# Side-chain preferences of an antibody Fv at a FeoA domain

A proline, set in a strand directly after a glycine, was the most distinctive residue of the site studied here. The target was a FeoA domain-containing protein from the Terrabacteria group, and the binder was an antibody Fv. All structures and binding effects were predicted from models, and none was measured.

Target sequence: MTLDSANKGQKIEIINIPDANIRVQAIRLGIYEGSKLICSEKLPAGPVILQNRMQEIAIGRNLARKIKVKLV

Starting design: VH: EVQLVQSGAEVKKPGESLKISCKGSGYTSTHLYIGWVRQMPGKGLEWMGIIDIYDGDIRYSPSFQGQVTISADKSISTAYLQWSSLKASDTAMYYCARYGLPKFRADFWGQGTLVTVSS VL: DIQMTQSPSSLSASVGDRVTITCRASQSVSNYLNWYQQKPGKAPKLLIYAASSLQSGVPSRFSGSGSGTDFTLTISSLQPEDFATYYCQQISGSALTFGQGTKVEVK

A model of the two together, with the target as the first chain:
């Protein structure tokens, strides 16, 4: 599944980020293949918000559609 | 410090096109959601739509879908609001606002762009 | 769309008064509710986000409460600079709708 398909409260693992430009941007946000994160919010008019301990990370919906994840 | 600087006031006639801008400055390149808000003279705030400057994701209010075009140029951190054919009822103040973390809130606002459409 | 109804539409108050403004959503918005202050000729200013969280730099006399459909903005002791119009905004839906506003005027 893609990251934009995740729902609030789901724990996910990043399995694939297919583009090098996208991967560089994702790393700056603290997201890489193998990362385990909680989808803390998914806003219909805004981003997917992920949480890693105390940190919130906002991912735009177009980028989230390109990132493959699995439920954990 | 994040700042949003909007383009200057506009005086237009019905039927003319217009594109107004909202330029972000400061460190906003990775999470710059810009919303557009209309305020008609003496009226309240109306949310028009929002764009992620970075990835181009756009959402419109149903009331404004097809009435305006929202776009962006991420290379200059700028969002745009555009009309192909202005109406007198488009006379209003137009604000842009950044929606940011935590909790996706409109924490920074542009100064507003007054658009006057009269024959 | 989620409709936001503010009450009252306007009120008159004196410096030192406790002021309470309510905002009701047509369906649950959880805690995805922000409050803004707007003075004439100025852009809105964020006061409260996530129903009850105080924005940095906002005086502690402002507080927010509520969740779901019913929300309250409280000014514990009104100051001269607090005469303004206040708006709620929900961010739960596909459109980020505002309430119609509440004008706080000098008595």
């Amino acid at each position: 599944m893609t990251l934009d398909s995740a729902n609030k409260g789901q724990k996910i693992e990043i399995i694939n980020i297919p583009d090098a430009n996208i991967r560089v941007q994702a790393i700056r946000l603290g997201i890489y293949e193998g990362s385990k994160l909680i989808c803390s919010e998914k806003l219909p008019a805004g981003p997917v918000i992920l949480q890693n301990r105390m940190q919130e990370i906002a991912i735009g919906r177009n980028l989230a559609r390109k990132i493959k994840v699995k439920l954990v | 410090e994040v700042q949003l600087v909007q383009s200057g006031a506009e005086v237009k006639k019905p039927g003319e096109s217009l594109k107004i801008s909202c330029k972000g400055s400061g460190y906003t390149s990775t999470h710059l959601y810009i919303g557009w808000v209309r305020q008609m003279p003496g009226k309240g705030l109306e949310w028009m739509g929002i764009i992620d400057i970075y990835d181009g994701d756009i959402r419109y209010s149903p009331s404004f879908q097809g009435q305006v075009t929202i776009s962006a140029d991420k290379s200059i951190s700028t969002a745009y609001l555009q009309w192909s054919s202005l109406k007198a009822s488009d006379t209003a103040m137009y604000y842009c606002a950044r929606y940011g973390l935590p909790k996706f809130r409109a924490d920074f606002w542009g100064q507003g762009t007054l658009v006057t459409v009269s024959s | 769309d989620i409709q936001m109804t503010q009450s009252p539409s306007s009120l008159s108050a004196s410096v030192g008064d406790r002021v309470t403004i309510t905002c009701r959503a047509s369906q649950s918005v959880s805690n995805y509710l922000n409050w803004y202050q707007q003075k004439p000729g100025k852009a809105p200013k964020l006061l409260i986000y996530a129903a009850s969280s105080l924005q940095s730099g906002v005086p502690s006399r402002f507080s927010g409460s509520g969740s779901g459909t019913d929300f309250t903005l409280t000014i514990s002791s009104l100051q001269p600079e607090d005469f303004a119009t206040y708006y709620c905004q929900q961010i739960s839906g596909s459109a980020l709708t505002f309430g119609q506003g509440t004008k706080v005027e000098v008595k």

Numbering runs sequentially along each chain, without an antibody scheme. Binder residues carry the prefix VH or VL, and all others belong to the target. Each step was compared with the parent, the best design up to that point.

## Step 1: VH Y33D + VH F104Y

VH Y33 in CDR-H1 and VH F104 in CDR-H3 both lay against target G46 and P47, and VH F104 also reached L43. Modelling indicated impaired binding, and the parent was kept. The variant could not be placed reliably. Both substitutions brought polar groups to a nonpolar patch, so either may have been responsible.

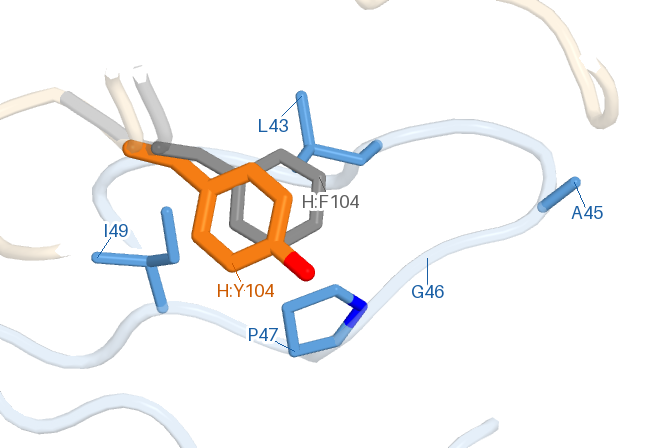
VH F104Y beside target L43, G46 and P47, with the old side chain gray, the new one orange and target residues blue. Each close-up shows one of several predicted models, with close polar atoms joined by dashes; some don't hold up in repeat predictions, and the text doesn't count them.

## Step 2: VH Y33W + VL S94D

VH Y33 covered target G46 and P47, while VL S94 in CDR-L3 grazed P44 and A45. In silico, the pair made little difference, and it was not adopted. The tryptophan met P47 and A58, the aspartate stayed peripheral, and VH Y54 lost target Q25. A larger aromatic ring apparently fitted but merely traded contacts.

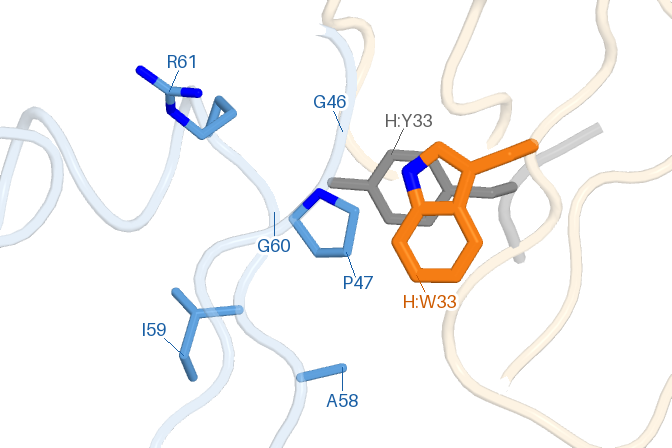
VH Y33W near target G46, P47 and A58.

## Step 3: VH I50P + VL G93R

VH I50 in CDR-H2 brushed target A45, and VL G93 brushed P44 and A45. The predicted hold was looser, so the parent remained. No dependable pose emerged. Proline may have distorted the VH backbone, or arginine may have crowded the target loop.

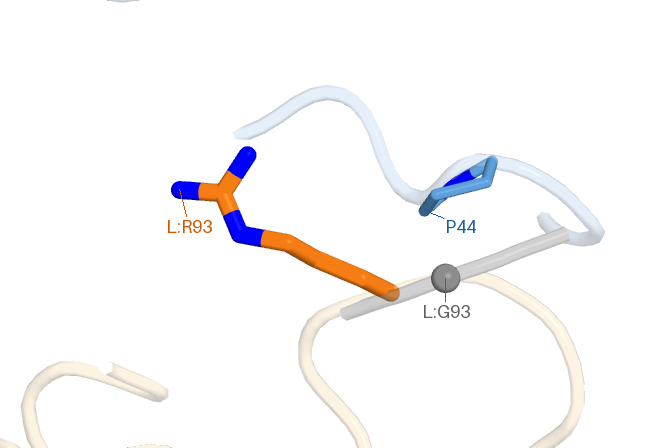
VL G93R next to target P44.

## Step 4: VH Y33F

This substitution removed only the hydroxyl from the ring resting on target G46 and P47. Engagement with the target likely intensified, and the variant became the parent. Phenylalanine kept both contacts. VH H31 exchanged target A58 for I59 and G60, gaining a hydrogen bond to the G60 backbone, while VH Y54 left Q25. Losing the hydroxyl plausibly let CDR-H1 settle more favorably.

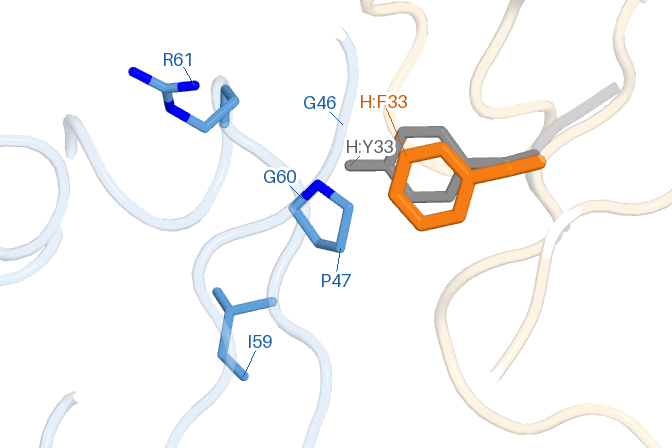
VH Y33F with target G46, P47, I59 and G60.

## Step 5: VH D55G + VL S94L

VH D55 in CDR-H2 contacted target G60 and N62 and hydrogen-bonded to the backbone of R61, N62 and L63. VL S94 skirted P44 and A45. The model gave weaker binding, and the pair was dropped. Glycine made no lasting contact and leucine only grazed A45, although VH D57 picked up bonds to R61 and N62. A carboxylate suits the exposed backbone amides at the start of a helix, so losing VH D55 was the likelier cause.

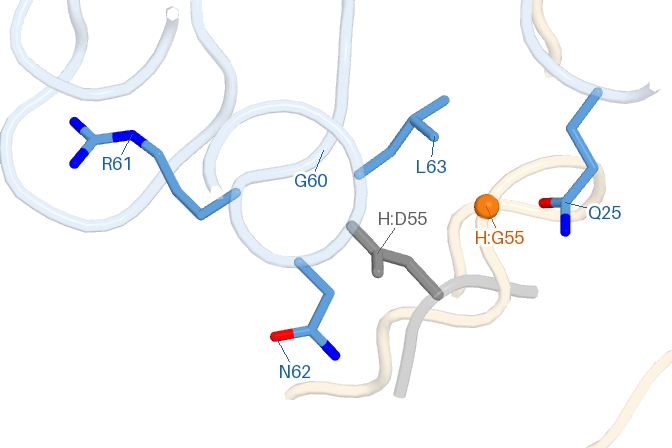
VH D55G beside target G60, R61, N62 and L63.

## Step 6: VH S29V + VL S94D

VH S29 in CDR-H1 had no persistent target contact, and VL S94 lay at the edge of P44 and A45. Computationally, the pair looked like a setback and was discarded. Valine remained clear of the target and aspartate remained marginal, so the contacts did not explain the result.

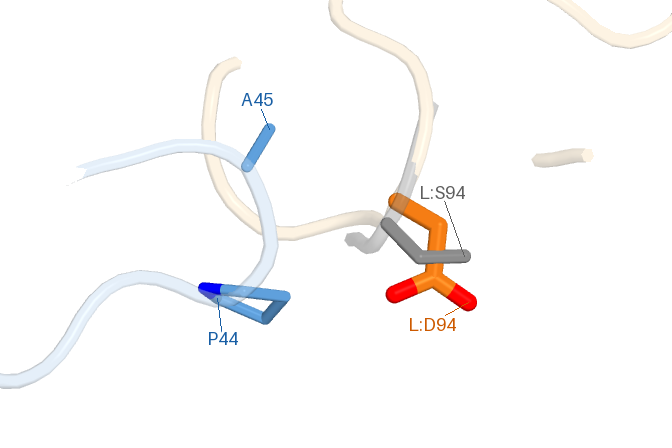
VL S94D near target P44 and A45.

## Step 7: VH T30L + VL S92K

VH T30 in CDR-H1 rested on target L29, and VL S92 in CDR-L3 scarcely reached P44. The predicted hold tightened, and both substitutions entered the parent. Leucine spanned Q25 and L29 on a target helix, while lysine formed a salt bridge with target E41. Added nonpolar contact and charge pairing could each have helped, and this step did not separate them.

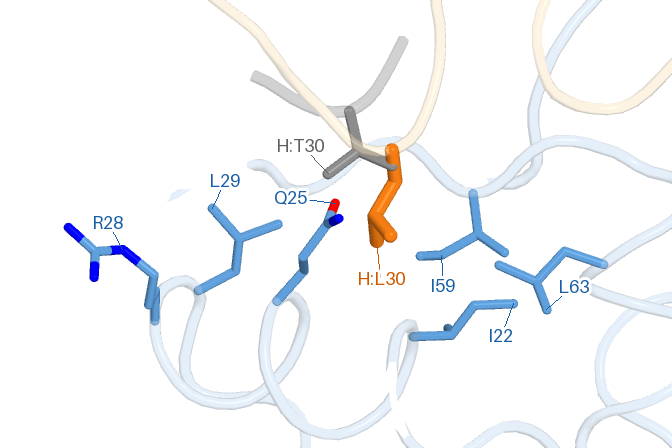
VH T30L facing target I22, Q25 and L29.

## Step 8: VH I50F + VH F104W

VH I50 lightly touched target A45, and VH F104 covered L43, G46 and P47. Engagement likely remained steady, and the parent stood. The new phenylalanine met A45 and G46, and the tryptophan met L43, P47 and A58. However, VH D55 lost its bond to the target R61 backbone, VH R59 left A45 and VL Y32 left L43. Gains and losses seemed to cancel.

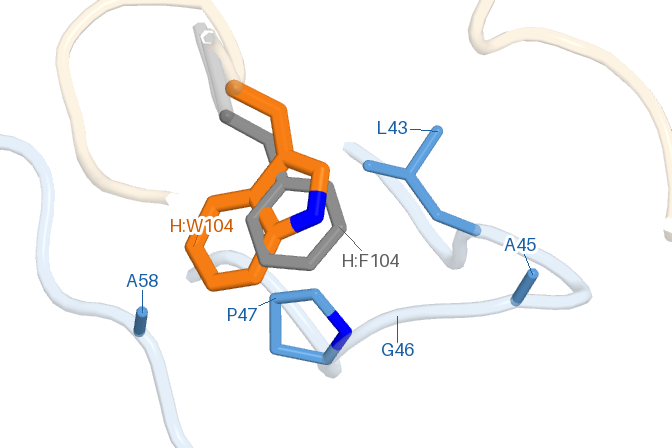
VH F104W among target L43, G46, P47 and A58.

## Step 9: VH I50D + VH F104L

VH I50 again bordered target A45, with VH F104 on L43, G46 and P47. Modelled binding was greatly impaired, and the pair was rejected. No trustworthy pose was found. Burying a carboxylate or losing the broad aromatic face could have disrupted the fit.

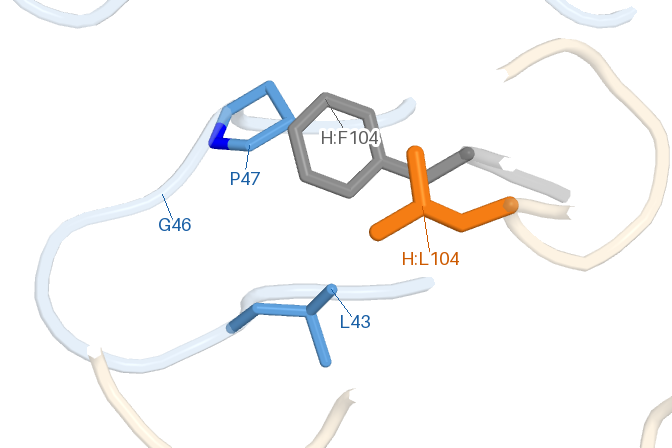
VH F104L beside target L43, G46 and P47.

## Step 10: VH F33N + VH P102W

VH F33 sat on target G46 and P47, while VH P102 in CDR-H3 just reached E56. In silico, this was a large step backward, and the parent was retained. The variant's placement was uncertain. Asparagine removed a ring from the nonpolar patch, and replacing proline may have reshaped CDR-H3.

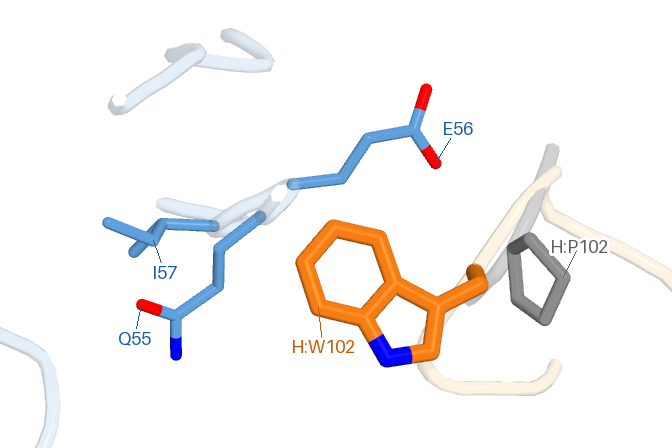
VH P102W near target Q55, E56 and I57, with the variant laid onto the parent's pose.

## Step 11: VH H31Y

VH H31 nestled against target I59, G60 and L63 and hydrogen-bonded to the G60 backbone. The computed hold loosened, so histidine stayed. Tyrosine contacted only A58. Its longer side chain probably could not reproduce the compact fit and bonding geometry of the imidazole.

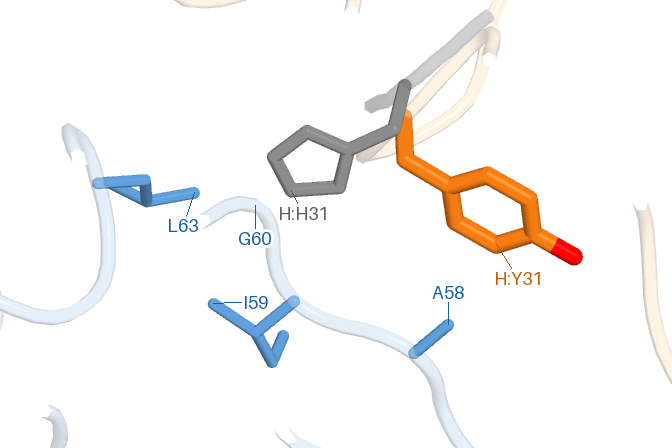
VH H31Y with target A58, I59, G60 and L63.

## Step 12: VH H31L + VL G93L

VH H31 engaged target I59, G60 and L63, whereas VL G93 only skimmed P44 and A45. Engagement likely faded sharply, and neither substitution was kept. VH L31 reached only A58, and VL L93 stayed marginal. Leucine cannot supply the side-chain hydrogen bond of histidine, although losing the flexible VL glycine may also have mattered.

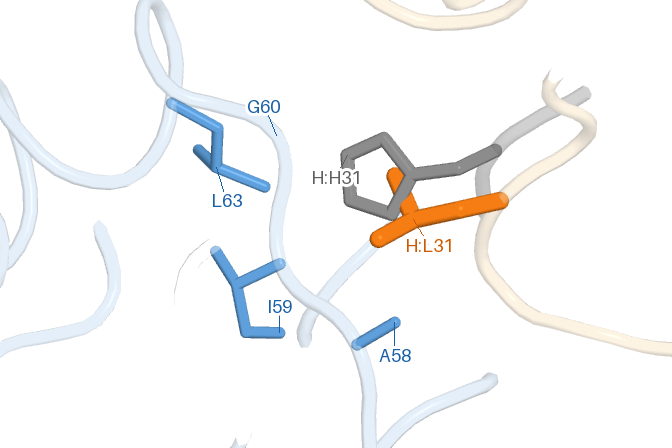
VH H31L with target A58, I59, G60 and L63.

## Step 13: VH Y54L + VL L96A

VH Y54 in CDR-H2 no longer touched the target consistently, and VL L96 in CDR-L3 lay on A45. Modelling indicated improved binding, and this variant became the parent. The new leucine grazed target I22 and L63, and the alanine made no regular contact. Framework VH W47 now met A45 and VH D57 met N62, while VH D55 lost its bond to R61. Smaller side chains may have allowed closer seating, but neither could be credited alone.

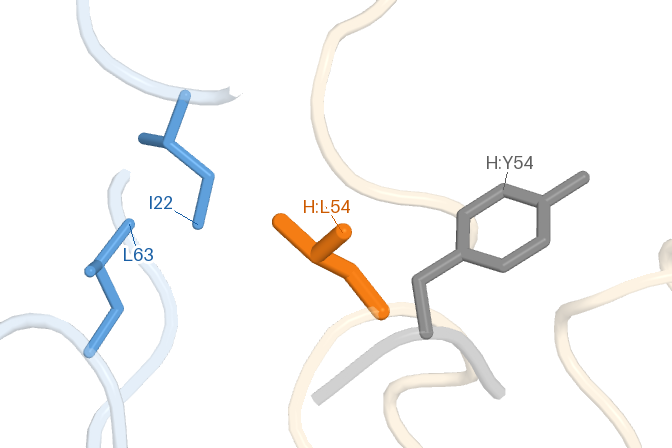
VH Y54L near target I22 and L63.

## Step 14: VH H31G + VL I91R

VH H31 held target I59, G60 and L63, and VL I91 in CDR-L3 brushed L43. The calculation suggested a severe loss, and the parent was unchanged. Glycine lost the histidine's contacts, VH F33 left G46 and VH W47 left A45. Arginine bonded to the A45 backbone and VH D52 to the G60 backbone, but these bonds apparently did not compensate.

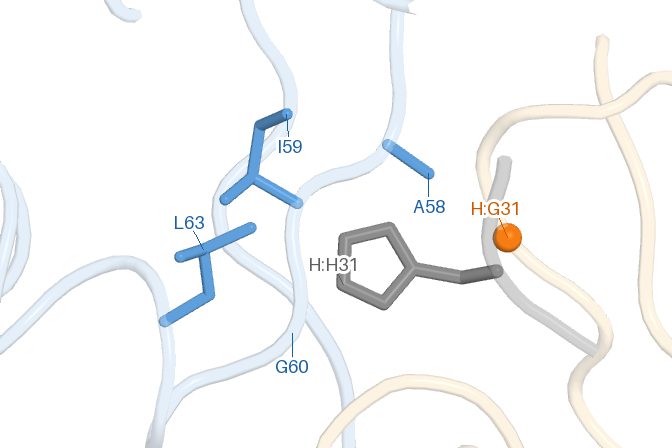
VH H31G with target A58, I59, G60 and L63.

## Step 15: VH D57S + VL G93E

VH D57 in CDR-H2 leaned on target N62, and VL G93 bordered P44 and A45. The predicted hold slackened, and the pair was set aside. Both new residues kept those contacts, but VH H31 lost its packing on G60, VH F33 left G46 and VH W47 left A45. Removing a negative charge near target R61 and R65, or replacing the glycine, may have shifted the interface.

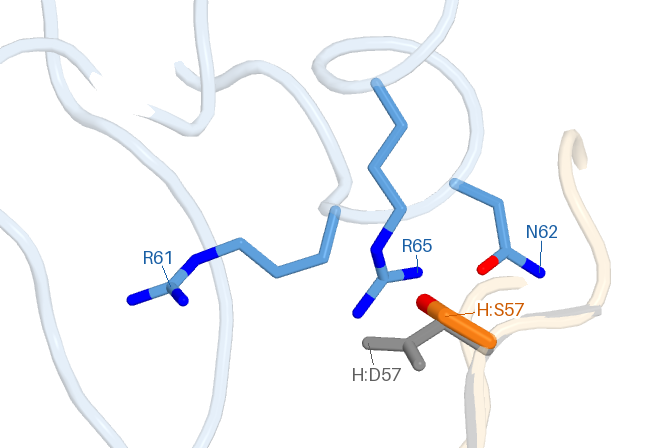
VH D57S near target R61, N62 and R65.

## Step 16: VH L30T

This substitution restored threonine where VH L30 spanned target Q25 and L29. Engagement likely weakened, so leucine was retained. Threonine reached only L29, which VH H31 now also touched. This isolated reversal supported a contribution from leucine in step 7, probably through its longer nonpolar reach.

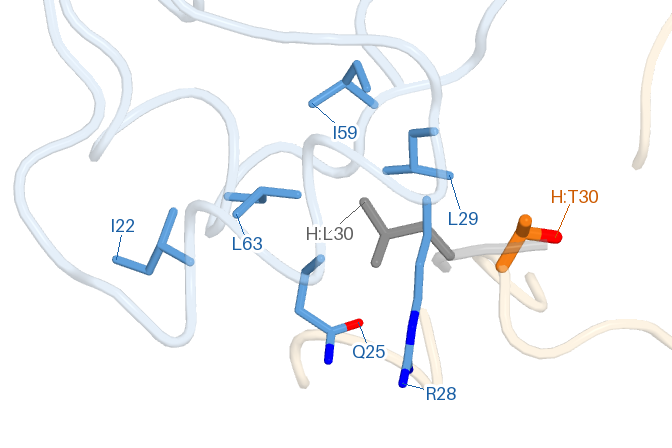
VH L30T facing target I22, Q25 and L29.

## Step 17: VH D57L + VH L101P

VH D57 touched target N62, and VH L101 in CDR-H3 ran along E56, I57 and A58. Modelled binding was much poorer, and the parent stood. The new leucine met R61 and N62, but proline kept only E56. CDR-H1 gained contacts elsewhere while VH H31 lost I59 and G60, including the hydrogen bond. Reduced coverage of the target strand and displacement of the histidine were plausible causes.

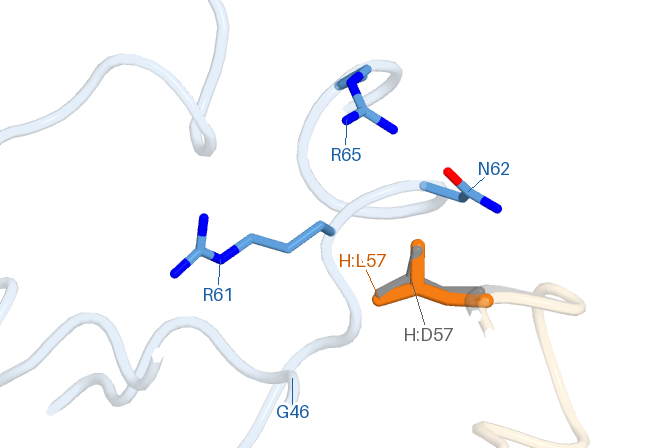
VH D57L near target R61, N62 and R65.

## Step 18: VH D55E + VH F104V

VH D55 bonded to the backbone of target N62 and L63, and VH F104 covered L43, G46 and P47. In silico, the pair looked far inferior and was not adopted. The model settled on no reliable pose. Glutamate may have been too long for the helix start, or valine too small for the nonpolar patch.

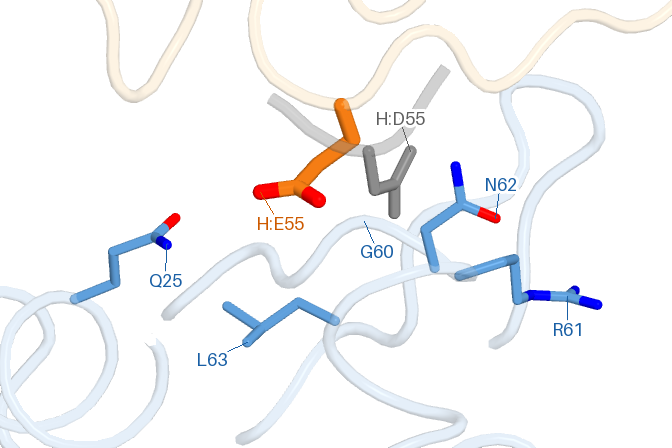
VH D55E beside target G60, R61, N62 and L63.

## What the predictions favor

The best design was the parent from step 13, carrying VH T30L + VH Y33F + VH Y54L + VL S92K + VL L96A. Its interface was modelled with confidence, and its predicted binding was far better than that of the starting design.

Final design: VH: EVQLVQSGAEVKKPGESLKISCKGSGYTSLHLFIGWVRQMPGKGLEWMGIIDILDGDIRYSPSFQGQVTISADKSISTAYLQWSSLKASDTAMYYCARYGLPKFRADFWGQGTLVTVSS VL: DIQMTQSPSSLSASVGDRVTITCRASQSVSNYLNWYQQKPGKAPKLLIYAASSLQSGVPSRFSGSGSGTDFTLTISSLQPEDFATYYCQQIKGSAATFGQGTKVEVK

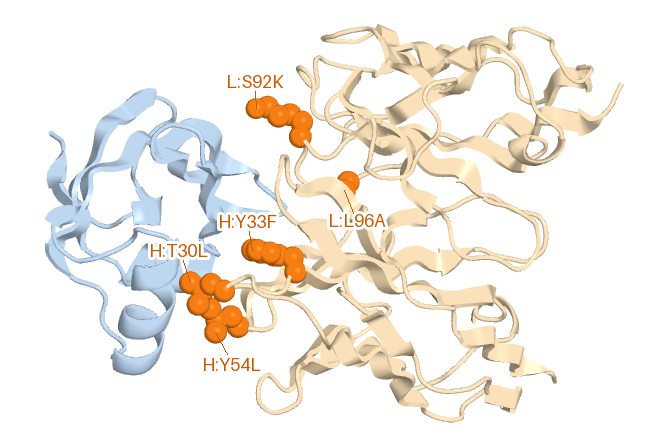
The whole final complex, with the target pale blue, the binder pale orange and side chains that differ from the start as orange spheres.

The predictions favored aromatic rings over target L43, G46 and P47. Phenylalanine was preferred to tyrosine at VH 33 and was retained at VH 104, while tryptophan at either position appeared tolerable in paired variants. Histidine at VH 31 suited the G60 backbone, and leucine at VH 30 suited Q25 and L29.

Evidence elsewhere came from paired substitutions and was less direct. It favored aspartates at VH 55 and VH 57 near the helix beginning at target R61, leucine at VH 101 along E56 to A58, and lysine at VL 92 opposite E41. The smaller side chains at VH 54 and VL 96 were favorable together.

The models argued against replacing VH H31 or shortening VH L30. With less certainty, they also disfavored polar or nonaromatic replacements at VH 33 and VH 104, proline at VH 50 or VH 101, aspartate at VH 50, and larger residues in place of VL G93.